The target is a putative transcriptional regulator from Archaea.

Target sequence: MKRSRLEIIIDILKVCGEETKKTSIIYKTNLNFIVTEKYLNILVNKKWVEKTENAYRITSEGRTFLNKAIEVNLPSELI

Starting nanobody, numbered sequentially along the chain: EVQLLESGGGLVQPGGSLRLSCAASGRTSRLQVVGWFRQAPGKGREFVATINLKSGSTYYGDSVKGRFTISRDNSKNTAYLQMNSLRAEDTAVYYCAAANVAFGNDKYDRYYLYWGQGTQVTVSS

Here is the predicted structure of the unmutated complex.
Amino acid sequence: MKRSRLEIIIDILKVCGEETKKTSIIYKTNLNFIVTEKYLNILVNKKWVEKTENAYRITSEGRTFLNKAIEVNLPSELI
Amino acid sequence: EVQLLESGGGLVQPGGSLRLSCAASGRTSRLQVVGWFRQAPGKGREFVATINLKSGSTYYGDSVKGRFTISRDNSKNTAYLQMNSLRAEDTAVYYCAAANVAFGNDKYDRYYLYWGQGTQVTVSS
Repeated sequence: MKRSRLEIIIDILKVCGEETKKTSIIYKTNLNFIVTEKYLNILVNKKWVEKTENAYRITSEGRTFLNKAIEVNLPSELI
Repeated sequence: EVQLLESGGGLVQPGGSLRLSCAASGRTSRLQVVGWFRQAPGKGREFVATINLKSGSTYYGDSVKGRFTISRDNSKNTAYLQMNSLRAEDTAVYYCAAANVAFGNDKYDRYYLYWGQGTQVTVSS
């Protein structure tokens, strides 16, 4: 079953608490390495996620987006 | 949209107790976290306590730890702040806040989407 780009972004943001490893993100989102790395790079460039040493953490900007996306059930075409 | 209404503020003597309520209405089913913040005159907003609505896990600011207890009743869409051993420095407007996202340690006001109007707590002899 294929998720939209927005659904993938939301799923990744939901599991990027404090200091979440890439392997944990892959497992929790049921993605593969290539897709996960692609979207993490996008999210870091947007400053919705920040990369720490070997982990990822949602930023306040990412939290704001996720809060509002959940509130309005935001469609996939946003990104 | 969610609306939050605080109640239970008032005047209390040092060493006394007060219980604040935060009633949520509207689209509350997606809420994940409720927090309490306070603001004394001329000061910035200070984190007080937060509760995860699903797990019940709590986190407290250092200045209130051991004296204040946050709780919730999901059947009433209401969170509570029990304030014991009150001190003059607890005098502030207390704000309830809520969000659809929780990651634990949700202590920053910018993490919260919905805000109440505030209720005054005054601790004086």

Every structure and outcome here is a model's prediction, and none has been checked by experiment.

## Candidate 1

Q: In the starting binder, the first reference, CDR1 Arg30 rests on target Ile70, CDR3 Val101 rests on target Leu66, and CDR3 Tyr108 has no stable contact. What does R30S/V101W/Y108N do?

A: The modelled interface improves, making this the reference. Trp101 spans target Lys14, Leu66 and Ile70 and hydrogen-bonds to the Lys14 backbone, while Ser30 only grazes the target and Asn108 stays free. Binder Arg27 gains a salt bridge to target Glu71. The large indole plausibly covers more nonpolar surface, though no substitution is isolated.

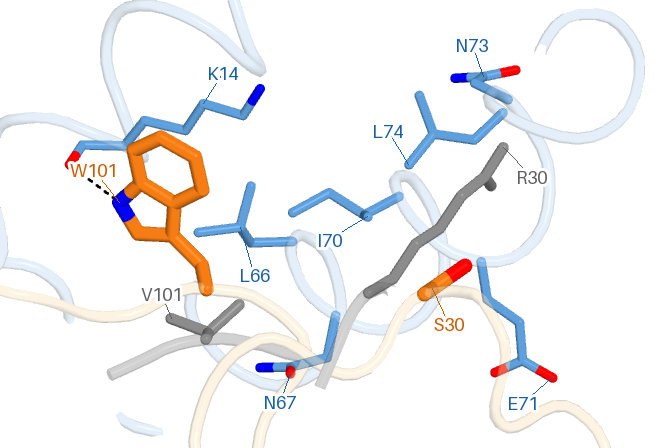
V101W and R30S near target Lys14, Leu66 and Ile70, with old side chains gray, new ones orange and target residues blue. Only one of the repeated predictions is pictured each time, with dashes for its possible hydrogen bonds; the description keeps to bonds found in a majority of the models.

## Candidate 2

Q: Binder Leu113, in CDR3, lies against target Asn67. How does L113I fare?

A: Computed binding goes down sharply, and no reliable pose emerges. Branching nearer the backbone may disturb this loop, but the contacts offer no explanation.

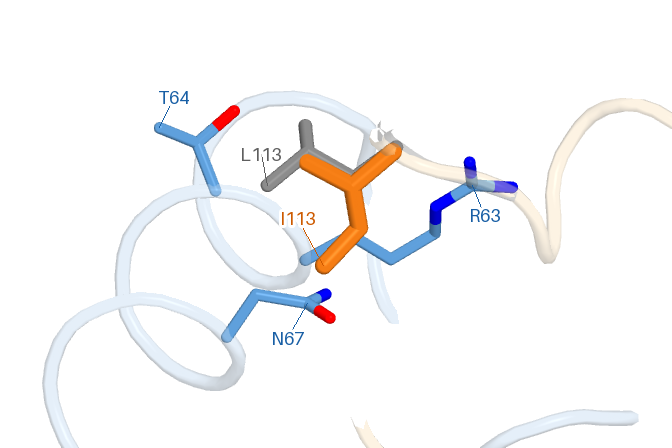
L113I overlaid on the reference pose, near target Arg63, Thr64 and Asn67.

## Candidate 3

Q: Beside Leu113, binder Tyr112 makes no lasting target contact. What about Y112H/L113F?

A: The pair is predicted to be very harmful. The binder's placement becomes uncertain; phenylalanine may be too bulky beside target Asn67, or Tyr112 may support the loop.

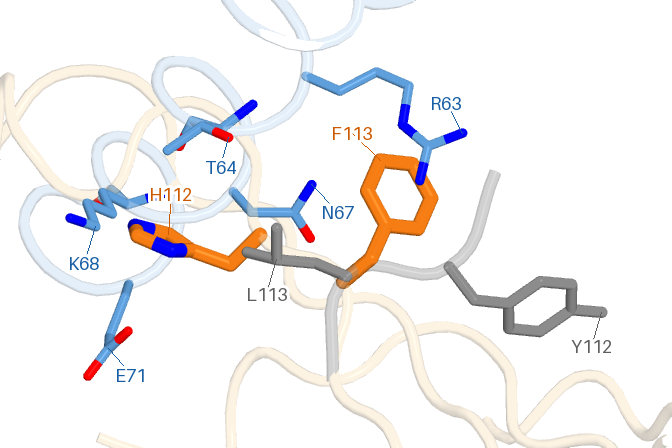
Y112H and L113F overlaid on the reference pose, near target Thr64, Asn67 and Lys68.

## Candidate 4

Q: Binder Asn100, in CDR3, hydrogen-bonds with target Asn67 and touches Ile70, while Leu113 also meets Asn67. What follows from N100H/L113I?

A: The modelled interface improves greatly, and this becomes the reference. His100 keeps the backbone hydrogen bond to target Asn67 and lies across Asn67, Ile70 and Glu71. Ile113 touches target Thr64 and Asn67, while binder Arg27 loses its salt bridge. Since L113I alone was harmful, histidine's broader fit on the helix probably drives the gain, alone or in concert with isoleucine.

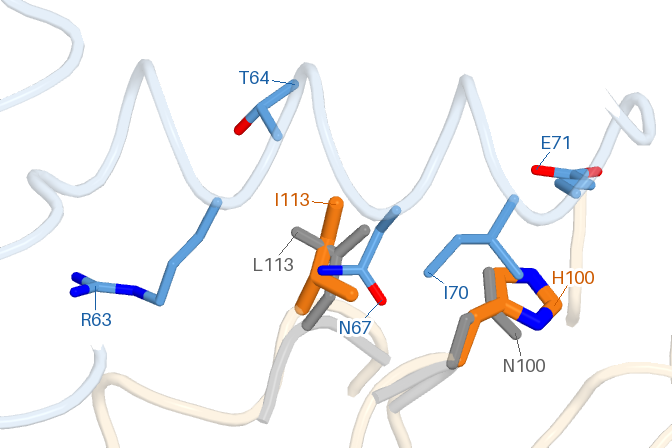
N100H and L113I near target Thr64, Asn67, Ile70 and Glu71.

## Candidate 5

Q: Binder Arg27, in CDR1, touches target Glu71 and hydrogen-bonds to its backbone. Phe103, in CDR3, nestles among target Lys14, Gly17, Ile58 and Leu66. What is expected of R27S/F103K?

A: It is predicted to diminish binding severely, leaving no dependable pose. Lysine probably suits the largely nonpolar site poorly, and serine may be too short to reach Glu71.

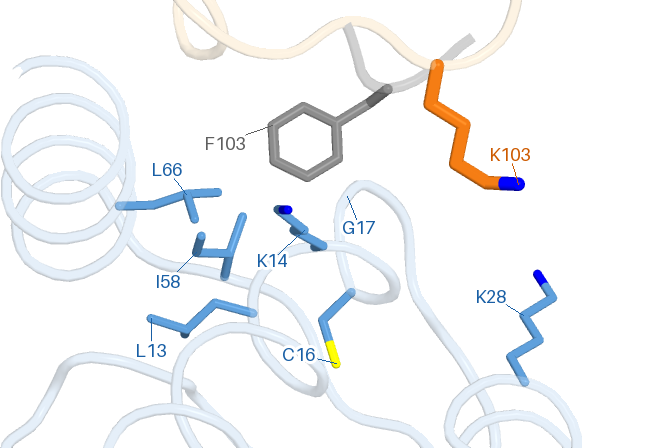
F103K overlaid on the reference pose, near target Lys14, Gly17, Ile58 and Leu66.

## Candidate 6

Q: Binder Arg27 meets target Glu71, Trp101 covers Lys14, Leu66 and Ile70, and CDR3 Arg110 lies against target Arg63, bonding to it through its own backbone. How does R27K/W101L/R110I compare?

A: Computed binding drops steeply, and the model cannot settle on a complex. Leucine lacks the indole's breadth and hydrogen-bond donor, one possible cause among these changes.

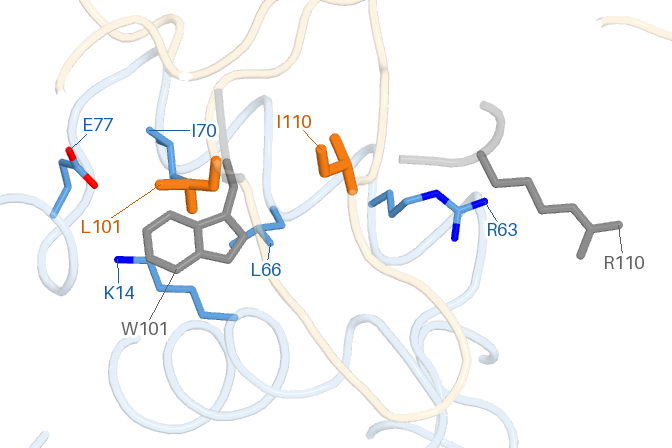
W101L and R110I overlaid on the reference pose, near target Lys14, Arg63, Leu66 and Ile70.

## Candidate 7

Q: Binder Ser30 skims target Ile70 and Glu71, and Trp101 reaches from Lys14 to Ile70. What happens when S30R/W101V restores the starting residues?

A: The modelled interface deteriorates markedly. Arg30 touches target Ile70 and hydrogen-bonds to Asn73, but Val101 retains only Leu66. Arginine's new contacts apparently cannot make up for the lost indole.

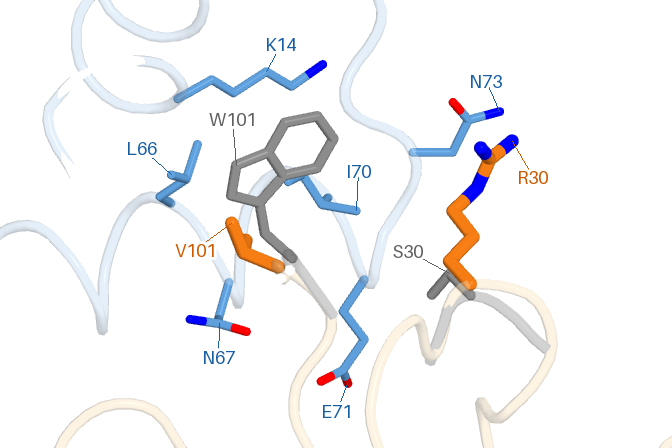
W101V and S30R near target Lys14, Leu66, Ile70 and Asn73.

## Candidate 8

Q: With binder Trp101 on target Lys14, Leu66 and Ile70, and Arg110 on target Arg63, what does W101D/R110Q do?

A: A large fall in computed binding results, without a trustworthy pose. Aspartate might complement Lys14, but it is likely a poor cover for Leu66 and Ile70. Glutamine's share is unknown.

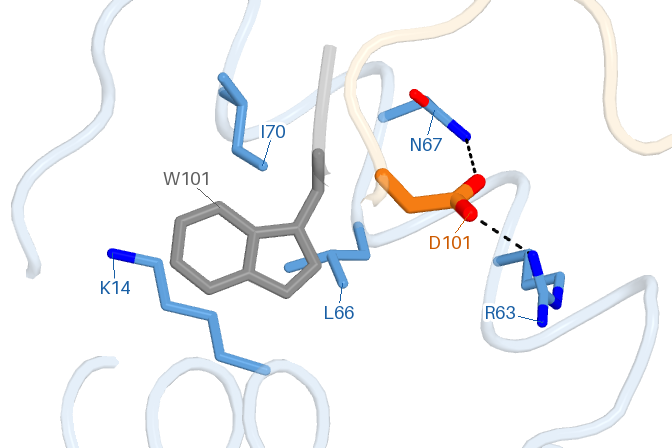
W101D near target Lys14, Leu66 and Ile70.

## Candidate 9

Q: In the binder's CDR3, Ala99 brushes target Asn67, Arg110 meets Arg63, and Tyr114 hydrogen-bonds to Glu71. How does A99S/R110Y/Y114H fare?

A: These substitutions are predicted to be strongly harmful, and the docking is unresolved. The shorter histidine may miss Glu71, though the other changes could also matter.

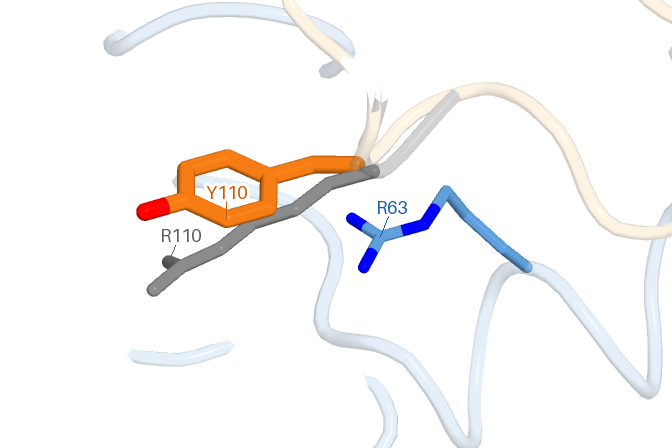
R110Y overlaid on the reference pose, near target Arg63.

## Candidate 10

Q: Binder His100 spans target Asn67, Ile70 and Glu71, CDR3 Asn105 grazes Glu18, and Tyr114 bonds to Glu71. What about H100T/N105K/Y114R?

A: Computed binding goes far down, with no convincing pose. Although positive charges near glutamates look attractive, giving up the rings that meet Glu71 may cost more.

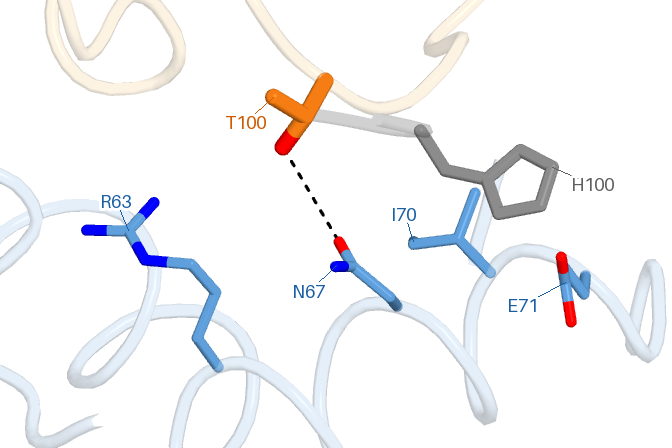
H100T near target Asn67, Ile70 and Glu71.

## Candidate 11

Q: Binder Phe103 sits by target Ile58 and Leu66, while CDR3 Tyr111 rests on target Gly17 and hydrogen-bonds to its backbone. What comes of F103L/Y111L?

A: The modelled interface deteriorates badly, and the binder has no clear placement. Leucine remains hydrophobic but offers neither a flat face nor a hydroxyl, suggesting that hydrophobicity alone is insufficient.

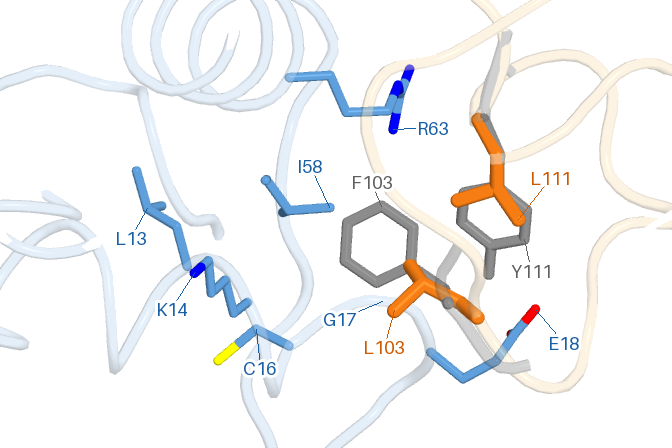
F103L and Y111L overlaid on the reference pose, near target Lys14, Gly17 and Ile58.

## Candidate 12

Q: Binder Gln32, in CDR1, has no persistent target contact. What does Q32R do?

A: It is predicted to boost binding and joins the reference. Arg32 just reaches Ile79, the last residue of the target sequence. So faint a contact does not explain the gain.

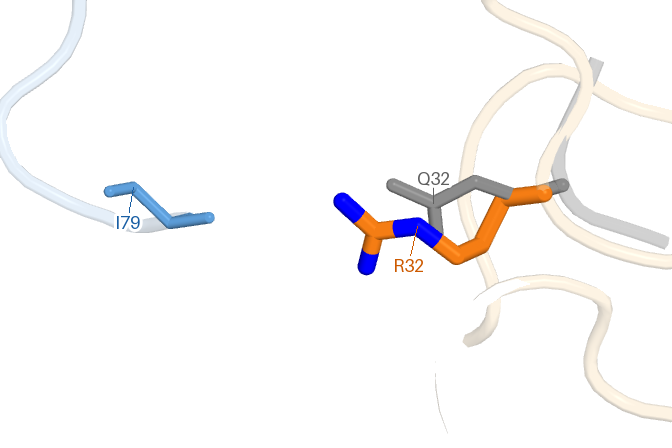
Q32R near target Ile79.

## Candidate 13

Q: Binder Ser30 skims target Ile70 and Glu71. Tyr111 now touches target Gly17 and Arg63, hydrogen-bonding to Glu18 and the Gly17 backbone. How does S30Y/Y111F compare?

A: Computed binding falls heavily, and no pose is secure. Phenylalanine lacks the hydroxyl that presumably makes those bonds, and Tyr30 may crowd the target helix.

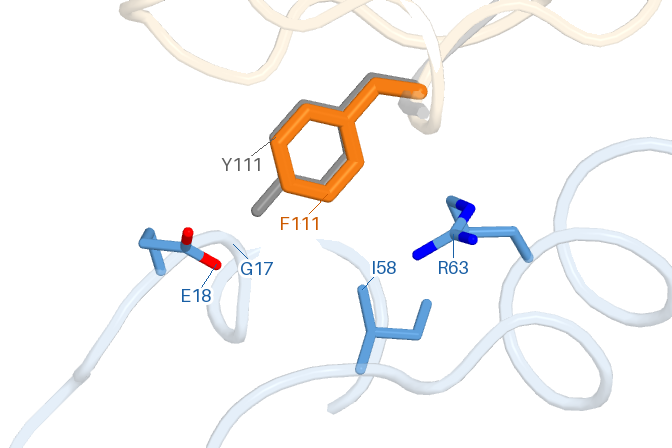
Y111F overlaid on the reference pose, near target Gly17, Glu18 and Arg63.

## Candidate 14

Q: Binder Arg27 still meets target Glu71. Arg110 now forms a salt bridge with target Glu18 and hydrogen-bonds to the Ile58 backbone, but lies near positive Arg57 and Arg63. What is expected of R27K/R110F?

A: The pair is predicted to be harmless, with about equal binding, so the reference stays. Lys27 touches Glu71 without the hydrogen bond. Phe110 rests on target Thr59 and Ser60 and keeps its backbone bond to Arg63, while binder Asn105 bonds to Glu18. New contacts and reduced repulsion may offset the lost bonds.

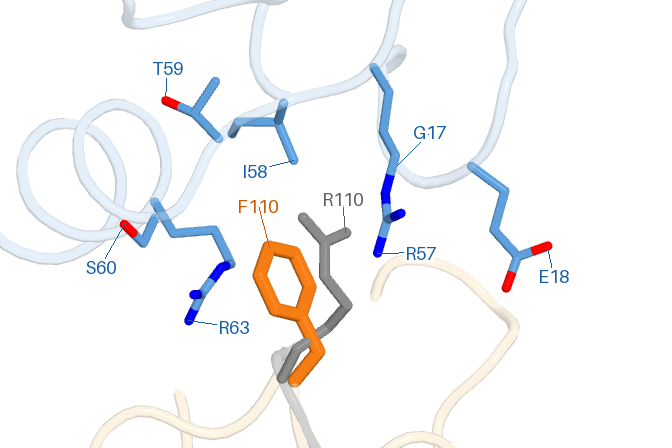
R110F near target Glu18, Arg57, Thr59, Ser60 and Arg63.

## Candidate 15

Q: Binder Asn105 lightly touches target Glu18, and Tyr114 hydrogen-bonds to Glu71. What follows from N105G/Y114W?

A: The modelled interface deteriorates greatly, with no reliable arrangement. Glycine could loosen CDR3, and tryptophan removes the hydroxyl available to Glu71.

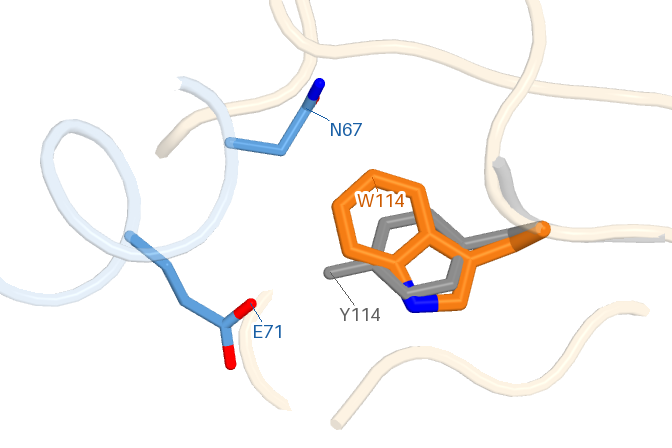
Y114W overlaid on the reference pose, near target Asn67 and Glu71.

## Candidate 16

Q: Binder Arg27 contacts target Glu71, and Phe103 lies among target Lys14, Cys16, Gly17, Ile58 and Leu66. What does R27K/F103E do?

A: It is predicted to diminish binding greatly. Lys27 still touches Glu71, but Glu103 only brushes target Lys14 through Gly17, losing Ile58 and Leu66. As R27K was tolerated in candidate 14, a charge in this nonpolar site is the likelier cause.

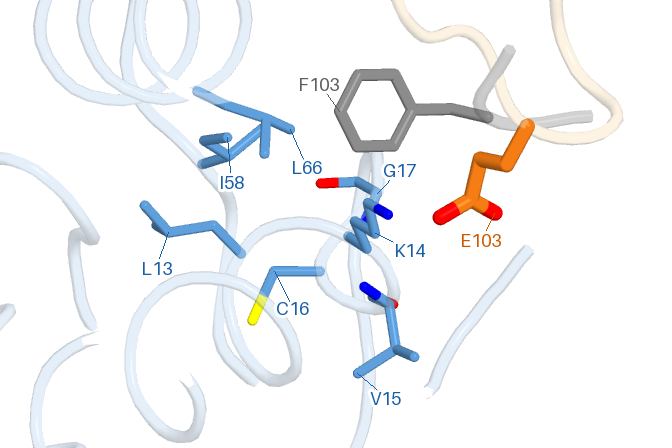
F103E near target Lys14, Gly17, Ile58 and Leu66.

## Candidate 17

Q: Binder Tyr114 hydrogen-bonds to target Glu71. How does Y114W fare alone?

A: Computed binding goes down substantially. Trp114 merely grazes target Asn67 and Glu71, without the hydrogen bond, and binder Phe103 loses contact with target Leu66. Tyrosine's shape and hydroxyl seem to matter, and this substitution could account for candidate 15.

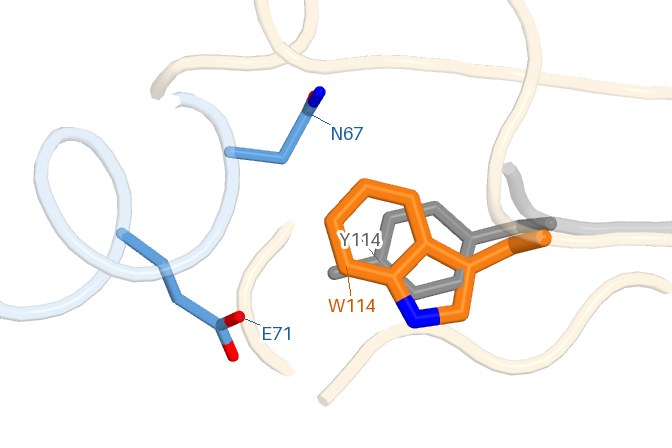
Y114W near target Asn67 and Glu71.

## What the predictions favor

Candidate 12 is the best overall, carrying R30S/Q32R/N100H/V101W/Y108N/L113I. Its interface is modelled with confidence, and its predicted binding is far better than the starting design's.

Final sequence: EVQLLESGGGLVQPGGSLRLSCAASGRTSSLRVVGWFRQAPGKGREFVATINLKSGSTYYGDSVKGRFTISRDNSKNTAYLQMNSLRAEDTAVYYCAAAHWAFGNDKNDRYYIYWGQGTQVTVSS

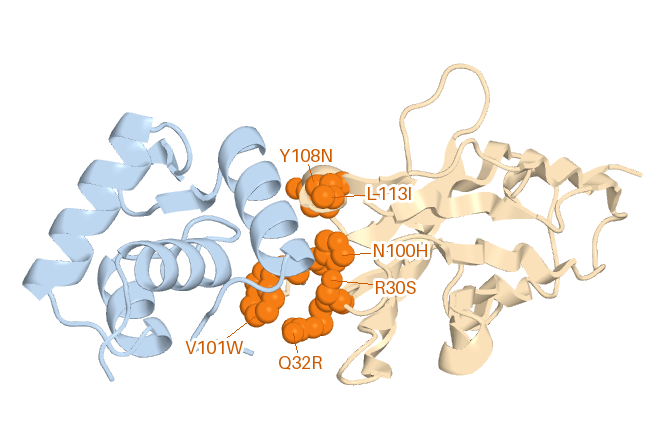
The final complex, with the target pale blue, the binder pale orange and side chains that differ from the start as orange spheres.

The predictions favor an interface carried by CDR3 rings. Binder Trp101 supplies a broad surface for target Lys14, Leu66, Ile70 and Ile79, and Phe103 a nonpolar ring for Ile58 and Leu66. His100 fits along target Asn67, Ile70 and Glu71. Tyrosines at binder positions 111 and 114 offer hydroxyls to target Gly17 and Glu18, and to Glu71, respectively.

At the binder's edges, Arg32 is favored, while Lys27 and Phe110 are tolerated together. Ile113 is supported only alongside His100. The models argue against tryptophan at 114 and, from combined substitutions, against charged or smaller side chains at 101 and 103 or removing the hydroxyl at 111.